The target is a nuclear transport factor 2 family protein from Actinomadura nitritigenes.

Target sequence: MREMLTEDFVLDHVWGYREGREAAIALLREKLPINDGLRHASLNPTVHAEQDGTATALSYLLGVLVGEDGDGPQRPIIAGEGLRVDRFRKEDGLWRMTACTVDQMWVHSSFPIPDAERAHYRLDAASRPRP

Starting minibinder: SDDDADTEEIKILVLLSSFSFYVDFDDDDDDLEMLEIYAYELAFSLGADKLEVDRVDENTIVVTITVGDHILTFTFHREDGQLTVTTTYRRLR

Backbone model:
């Protein structure tokens, strides 16, 4: 993971906003328990690279919740959907991600979100896809 | 062209970040087989041309995913209940 990110990487996620690669990784690790039984897919990435060594990618983030040991849903459900905007910079000939923004995430009511964190999600909202 | 190659590299990084951001590879009871299964899911999402799994030893698995000219290598190494994942990316040009 660290090798794919710039040192000044910015994460703008429904879980929180973090500046700096290590702060962003720390948040992602803190929130890992929410992802138990959840599969994440990035779909249909569209990329716009610039001549200045930067690029932007747009994709959908789809979460699928599957049951484990009979404690989850009996059939796979779509647990959430969101729009990702990822920014990249070329450093020493290698592309690295410099920002990740997750926007307009819809979350299914059966997805286990702690009550204190529900205000961070758009539970009824959907964003229009961007090309 | 070079713009097309950059675009493909960036698409791979987007898909790889979805795996890297959300898969728990630092769990206190690591299971190399489960992490290998997650790498197979990533290979499927990338539309990989080739998938290679090398069990280097009882604590180390190397997964290599080839998509066109792009080579992704995951090294999963277990030591005393700790799992480390090294991801390398290379383009054949």

All structures, and all verdicts on whether a change helped, hurt or preserved binding, were computed rather than measured.

## Variant 1: L16V

L16V left predicted affinity about the same. In the binder's first helix, L16 lay against the target's M4, and the shorter valine kept that hydrophobic contact. The starting design remained the best design so far.

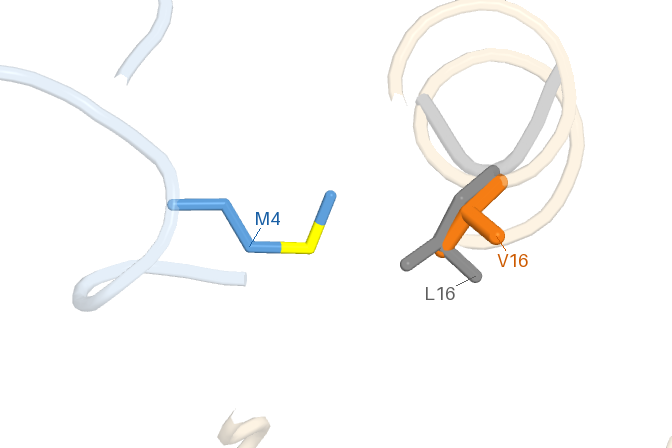
L16V beside target M4, with the old side chain gray, the new one orange and target residues blue. Each close-up shows one of several predicted models, with close polar atoms joined by dashes; the text counts only contacts that most of the models share.

## Variant 2: I10E/F21Y

With I10E/F21Y, predicted affinity decreased sharply. Both positions were hydrophobic contacts on the first helix: I10 met target V47, F88 and W95, while F21 sat among target M1, L5, L28, M97 and C100. The variant could not be placed reliably and was dropped. Burying a carboxylate or a hydroxyl in such nonpolar surroundings was probably costly, though either change could have been responsible.

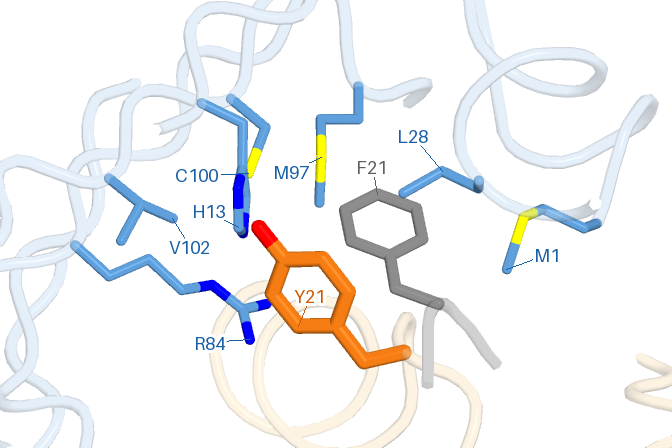
F21Y with target M1, L28, M97 and C100.

## Variant 3: T7N

T7N made little difference to predicted binding and was not kept. Near the start of the first helix, asparagine touched target V47 as threonine had, suggesting that this contact did not depend on threonine's branched shape.

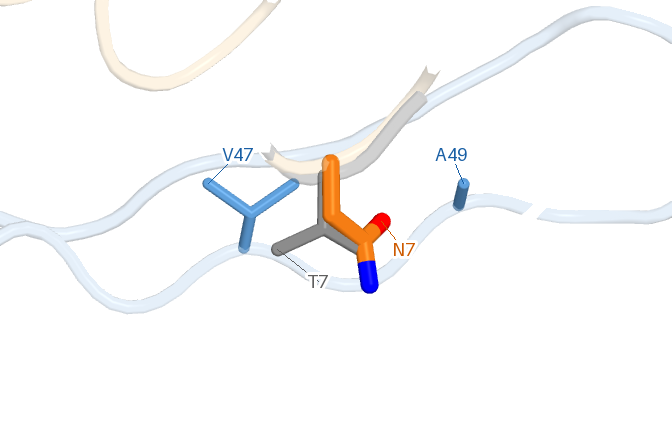
T7N with target V47 and A49.

## Variant 4: T7Y/V14S

Predicted affinity held roughly steady with T7Y/V14S. Tyrosine preserved the contact with target V47. Further along the helix, serine gave up valine's packing against target F88 and hydrogen-bonded to target D86, while the binder's L15 and F21 reached target P45 and F9, respectively. Gains and losses may have balanced, and neither change was retained.

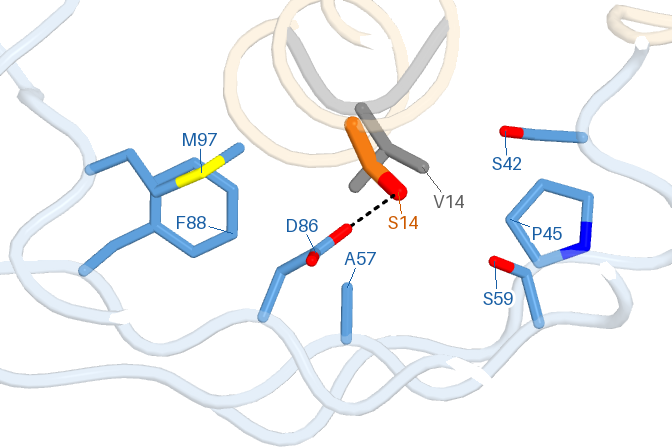
V14S with target residues including D86 and F88.

## Variant 5: L15F/F21K

L15F/F21K was predicted to bind far more weakly and was discarded. L15 had rested against target S42, and F21 had occupied the hydrophobic patch around target L28 and M97. No dependable pose emerged. A charged lysine seemed a poor match for that patch, although the bulkier ring at position 15 may also have contributed.

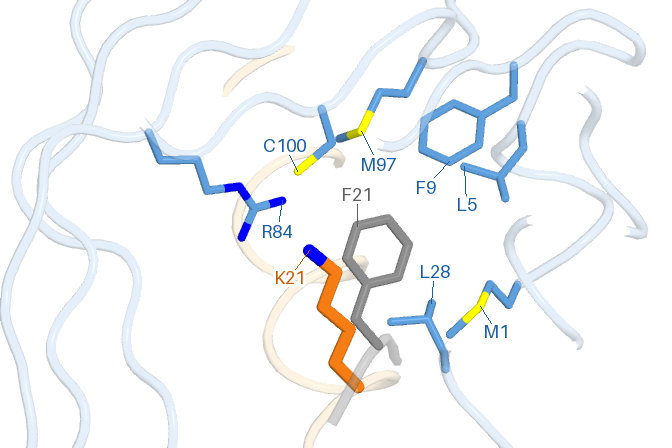
F21K among target M1, L5, L28, M97 and C100.

## Variant 6: I10L/F25W

I10L/F25W was essentially neutral for predicted binding. Leucine kept isoleucine's contacts with target V47, F88 and W95 and added A55, consistent with a site that accepted either aliphatic shape. Binder loop position 25 had no lasting contact with either ring. Elsewhere, the binder's T7 left target V47 and its Y38 left target R39. The pair was not kept.

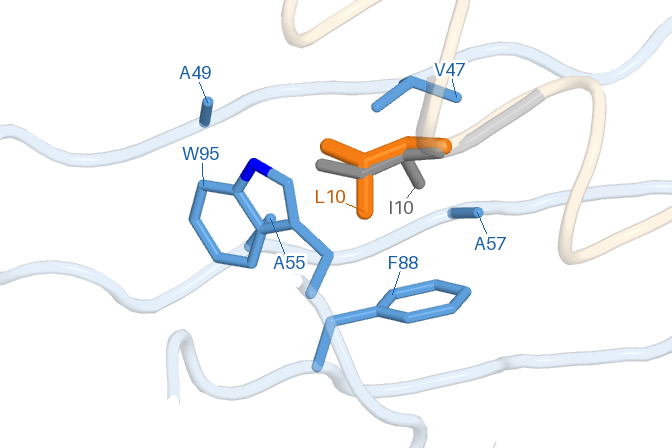
I10L with target V47, A55, F88 and W95.

## Variant 7: D6Y/E9W/T87R

Predicted affinity was much lower for D6Y/E9W/T87R, which was set aside. D6 had formed a salt bridge with target K90 and a hydrogen bond to target W95, whose ring also met E9. T87, on the binder's fourth strand, had no stable partner. The variant's placement was uncertain, but tyrosine could not supply the salt bridge, and the new aromatic rings may have crowded target W95.

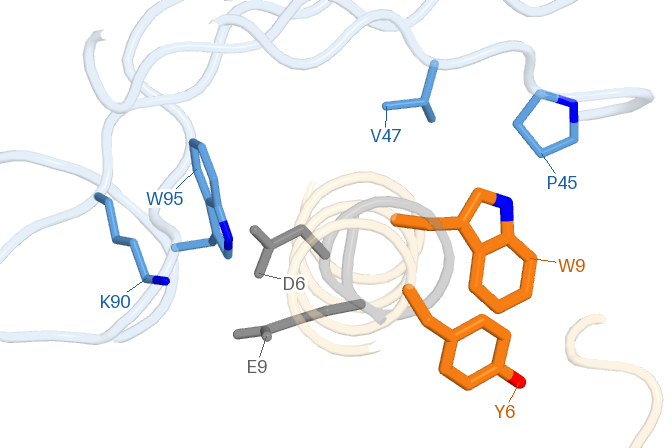
E9W and D6Y near target K90 and W95, with the variant overlaid on the earlier pose.

## Variant 8: I10V/L15M/E41S

I10V/L15M/E41S was predicted to weaken binding and was not adopted. It shortened the side chain facing target V47, F88 and W95, replaced the leucine against target S42, and removed the second helix's acidic partner for target R39. Looser packing and a lost salt bridge were both plausible causes, but there was no trustworthy pose to distinguish them.

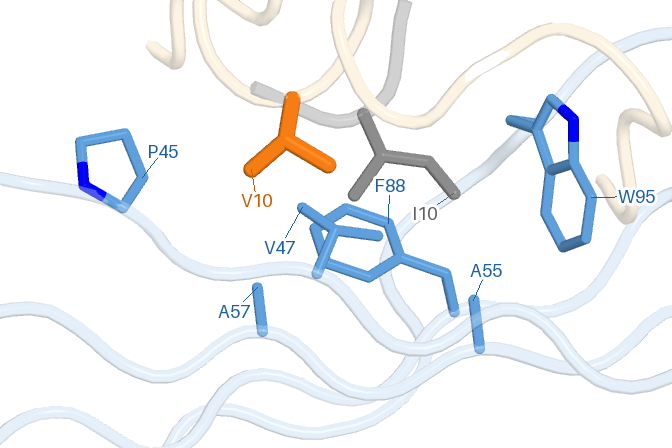
I10V near target V47, F88 and W95, with the variant overlaid on the earlier pose.

## Variant 9: D6S/E9K/F25D

D6S/E9K/F25D brought a large decrease in predicted affinity and was rejected. Serine removed the charge paired with target K90, and lysine reversed the charge beside target W95, which may have made this region less welcoming. F25 had no persistent contact to lose. With the binding arrangement unresolved, no single change could be blamed.

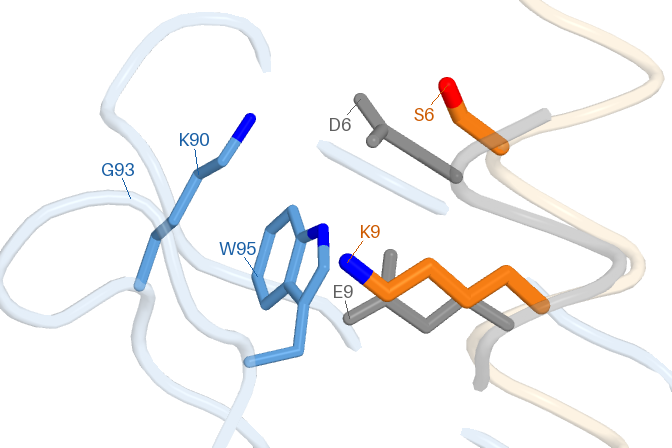
E9K and D6S near target K90 and W95, with the variant overlaid on the earlier pose.

## Variant 10: S18N/D26S

Predicted affinity increased with S18N/D26S. On the first helix, asparagine preserved serine's hydrogen bonds to target S42 and R84 and also reached target H40. The longer polar side chain may have filled this site better. Loop position 26 made no regular contact before or after, though losing its charge could have mattered. Both changes were carried forward into the new best design so far.

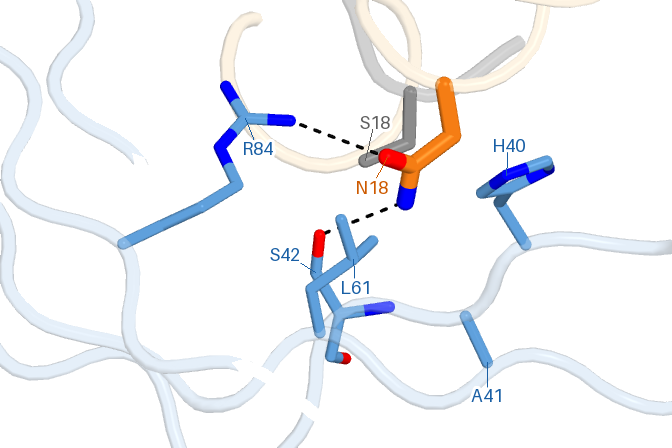
S18N with target H40, S42 and R84.

## Variant 11: E9W/T84E

E9W/T84E was predicted to weaken binding greatly and was not kept. E9 had lain against target W95, while T84 on the fourth strand only grazed target M1 and R2. The variant found no reliable pose. Tryptophan at position 9 had also accompanied a large loss in variant 7, hinting at crowding, but it was never tested alone.

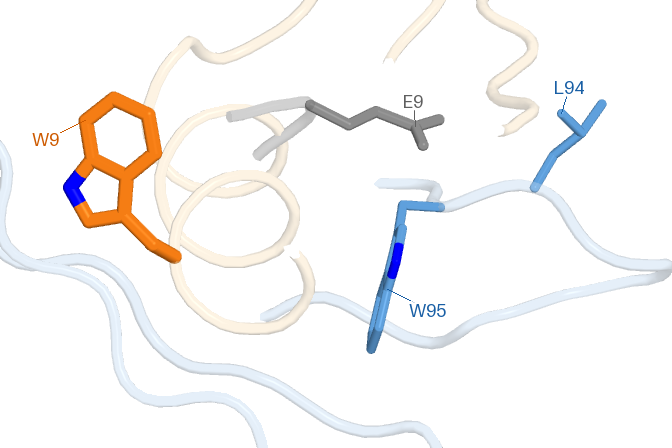
E9W near target L94 and W95, with the variant overlaid on the earlier pose.

## Variant 12: T87V

For T87V, predicted affinity was virtually unchanged. Threonine on the fourth strand had merely brushed target L94, and the similarly sized valine made no lasting contact. The position appeared peripheral, and threonine stayed.

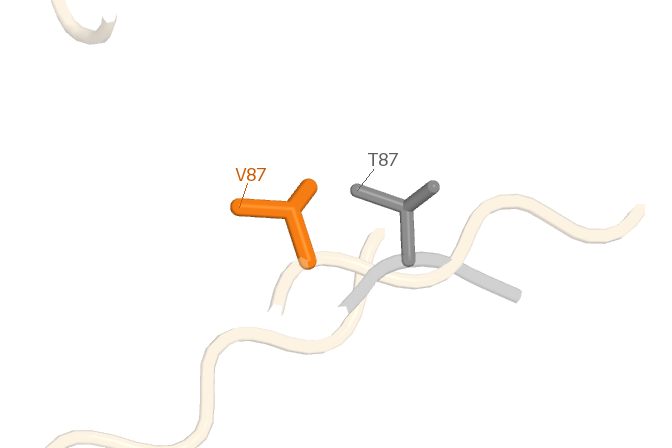
T87V, with the old binder overlaid on the new pose and no target residue close enough to draw.

## Variant 13: Y22E/Y89R

Y22E/Y89R was predicted to bind more tightly and became the best design so far. Y22, on the first helix, had hydrogen-bonded to target H13 and nestled against W15, N35, H40 and L61, whereas glutamate had no steady partner. On the fourth strand, Y89 had been unengaged. Arginine there formed a salt bridge with target E3 and a hydrogen bond to the backbone of target W95, despite lying near the positive target R96.

The binder also shifted. Its E9 gained a hydrogen bond to the target W95 backbone, its L13 reached target M4, and its R91 approached the like-charged target K90. Binder V14 lost target F88, and F21 lost target L5 and M97. The new polar contacts may have outweighed the losses, but the two changes could not be credited separately.

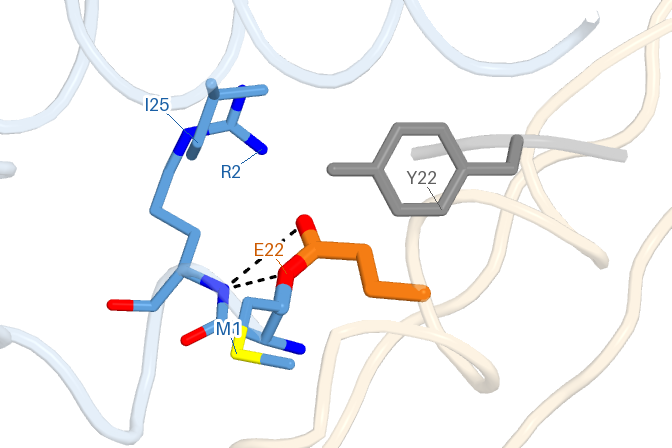
Y22E with target M1, R2 and I25, with the old binder overlaid on the new pose.

## Variant 14: L13F/E22L/D24E

Predicted affinity fell steeply with L13F/E22L/D24E, and the variant was dropped. L13 had fitted among target M4, F88, W95 and R96, while E22 and the loop residue D24 had no consistent contacts at this stage. Phenylalanine may have been too bulky for the leucine's site, though the lack of a credible pose and the accompanying changes left this uncertain.

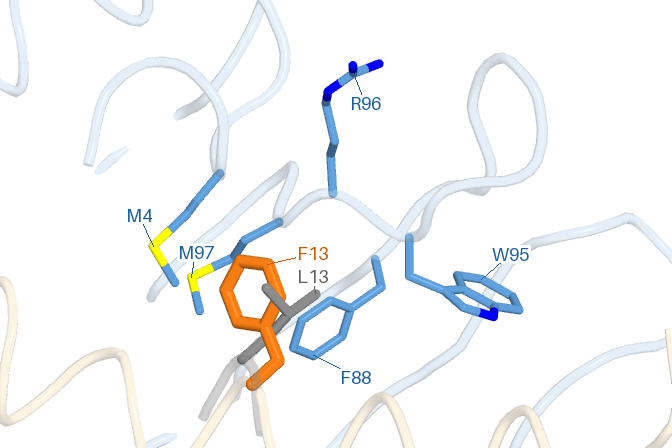
L13F among target M4, F88, W95, R96 and M97.

## Variant 15: D27S

D27S was predicted to strengthen binding and was carried forward. The loop aspartate had only skimmed target L32, and serine had no stable contact, so direct contacts did not explain the gain. Removing a charge from this acidic loop may have helped indirectly.

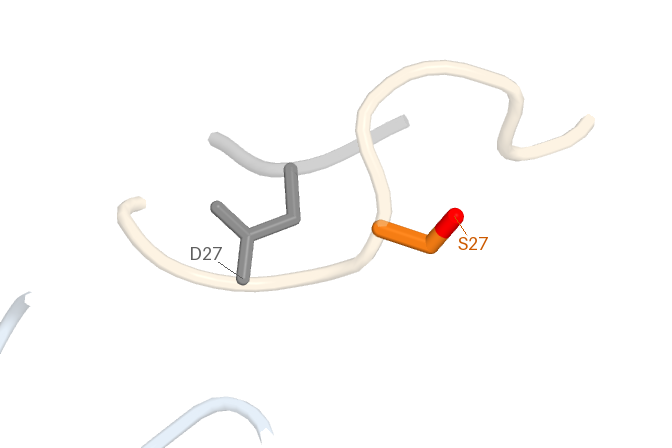
D27S, with the old binder overlaid on the new pose and no target residue close enough to draw.

## Variant 16: L16V/S20Y

With L16V/S20Y, predicted affinity was far lower, and neither change was kept. On the first helix, L16 had touched target M4 and S20 had touched target M1. No convincing pose was found. Since L16V alone had been neutral in the starting design, suspicion fell on tyrosine, which may not have fitted the space serine occupied.

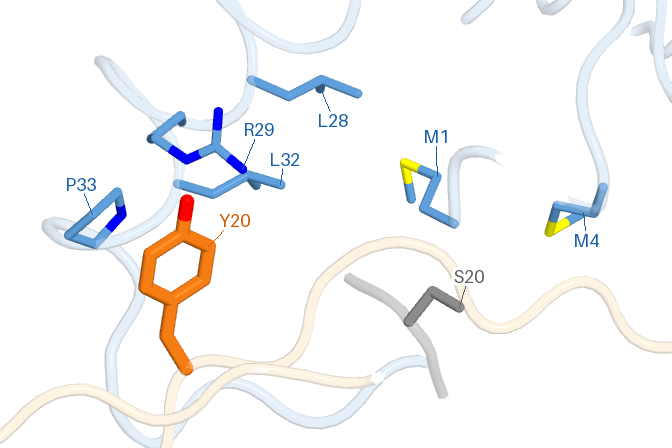
S20Y near target M1, M4, L28 and L32, with the variant overlaid on the earlier pose.

## Variant 17: I10F/E22F

I10F/E22F was predicted to bind much more weakly and was discarded. I10 had been seated among target V47, A55, F88 and W95. In the best design so far, E22 now formed a salt bridge with target R39 and hydrogen bonds to the side chain and backbone of target H40. The variant's pose was unreliable, but a ring could have overfilled the first site and could not reproduce the polar bonds at the second.

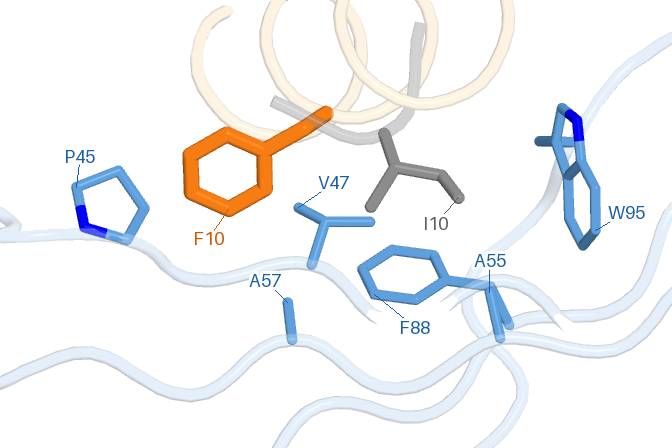
I10F near target V47, A55, F88 and W95, with the variant overlaid on the earlier pose.

## Variant 18: F21V/R91P

Predicted affinity decreased with F21V/R91P, so the pair was not retained. F21 had spanned target M1, L28 and L32, but valine reached only L32, and binder S17 lost touch with target M4. Proline removed the positive charge near target K90 and made no steady contact itself. Reduced hydrophobic packing was a likely cause, although proline could also have disturbed the fourth strand.

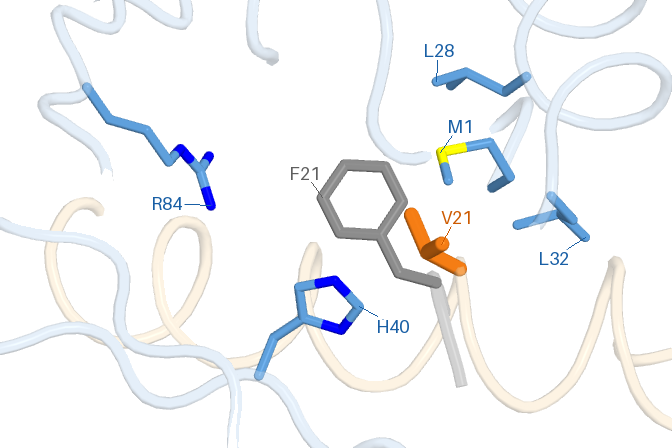
F21V with target M1, L28 and L32.

## Variant 19: D28K/M34K/L51I

Predicted affinity was higher with D28K/M34K/L51I, and all three changes were kept. None of the original residues had engaged the target consistently. Now K28, in the binder's loop, formed salt bridges with target D36 and E68, and K34, on the second helix, also paired with E68. I51 on the first strand made no steady contact, while binder D24 gained one with target M1. Charge complementarity was the likeliest explanation, though no change was isolated.

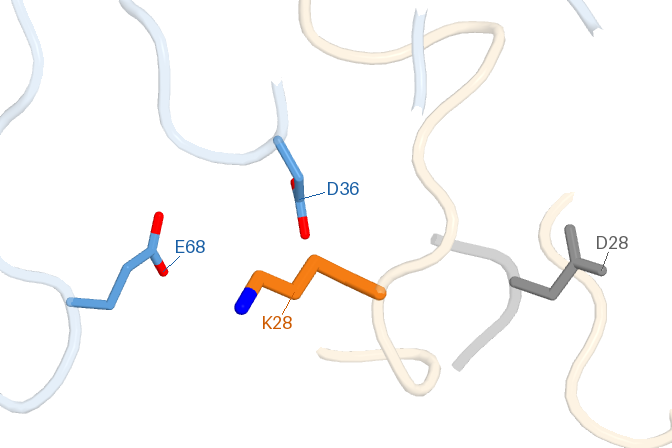
D28K with target D36 and E68, with the old binder overlaid on the new pose.

## The final design and the target's preferences

Variant 19 was the best design overall, combining S18N/Y22E/D26S/D27S/D28K/M34K/L51I/Y89R. Its interface was modelled with confidence, and its predicted affinity was far higher than that of the starting design.

Final sequence: SDDDADTEEIKILVLLSNFSFEVDFSSKDDDLEKLEIYAYELAFSLGADKIEVDRVDENTIVVTITVGDHILTFTFHREDGQLTVTTTRRRLR

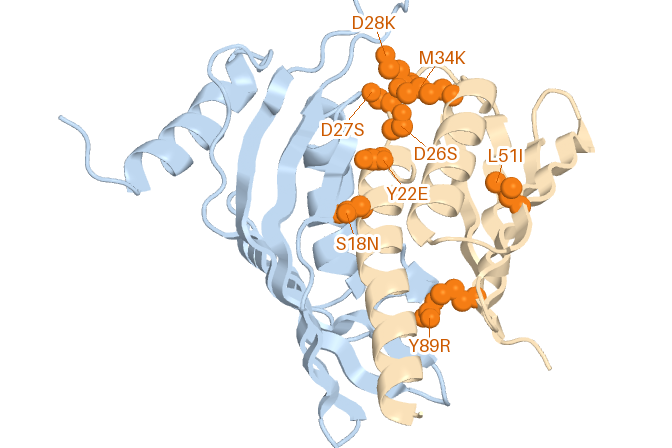
The final complex, with the target pale blue, the binder pale orange and side chains that differ from the start shown as orange spheres.

The predictions favored a hydrophobic core along the binder's first helix: isoleucine or leucine at position 10 and leucine at 13 against target F88 and W95, and phenylalanine at 21 against target M1, L28 and L32. In the final model, binder F25 extended this packing to target I25 and R29. Positions 7 and 16 were more tolerant.

Around that core, the predictions favored matched polar groups. These were an acid at binder position 6 for target K90, glutamate at 9 beside target W95, asparagine at 18 for target H40, S42 and R84, and acids at 22 and 41 for target R39. Lysines at 28 and 34 complemented target D36 and E68, and arginine at 89 complemented target E3. Serine was preferred to aspartate at 27.

The predictions argued against large aromatics at binder positions 6, 9, 10, 13 and 20, charges at 10 or 21, and a smaller or more polar replacement for F21. Each was tried only alongside other changes, so these cautions applied most firmly to the combinations tested.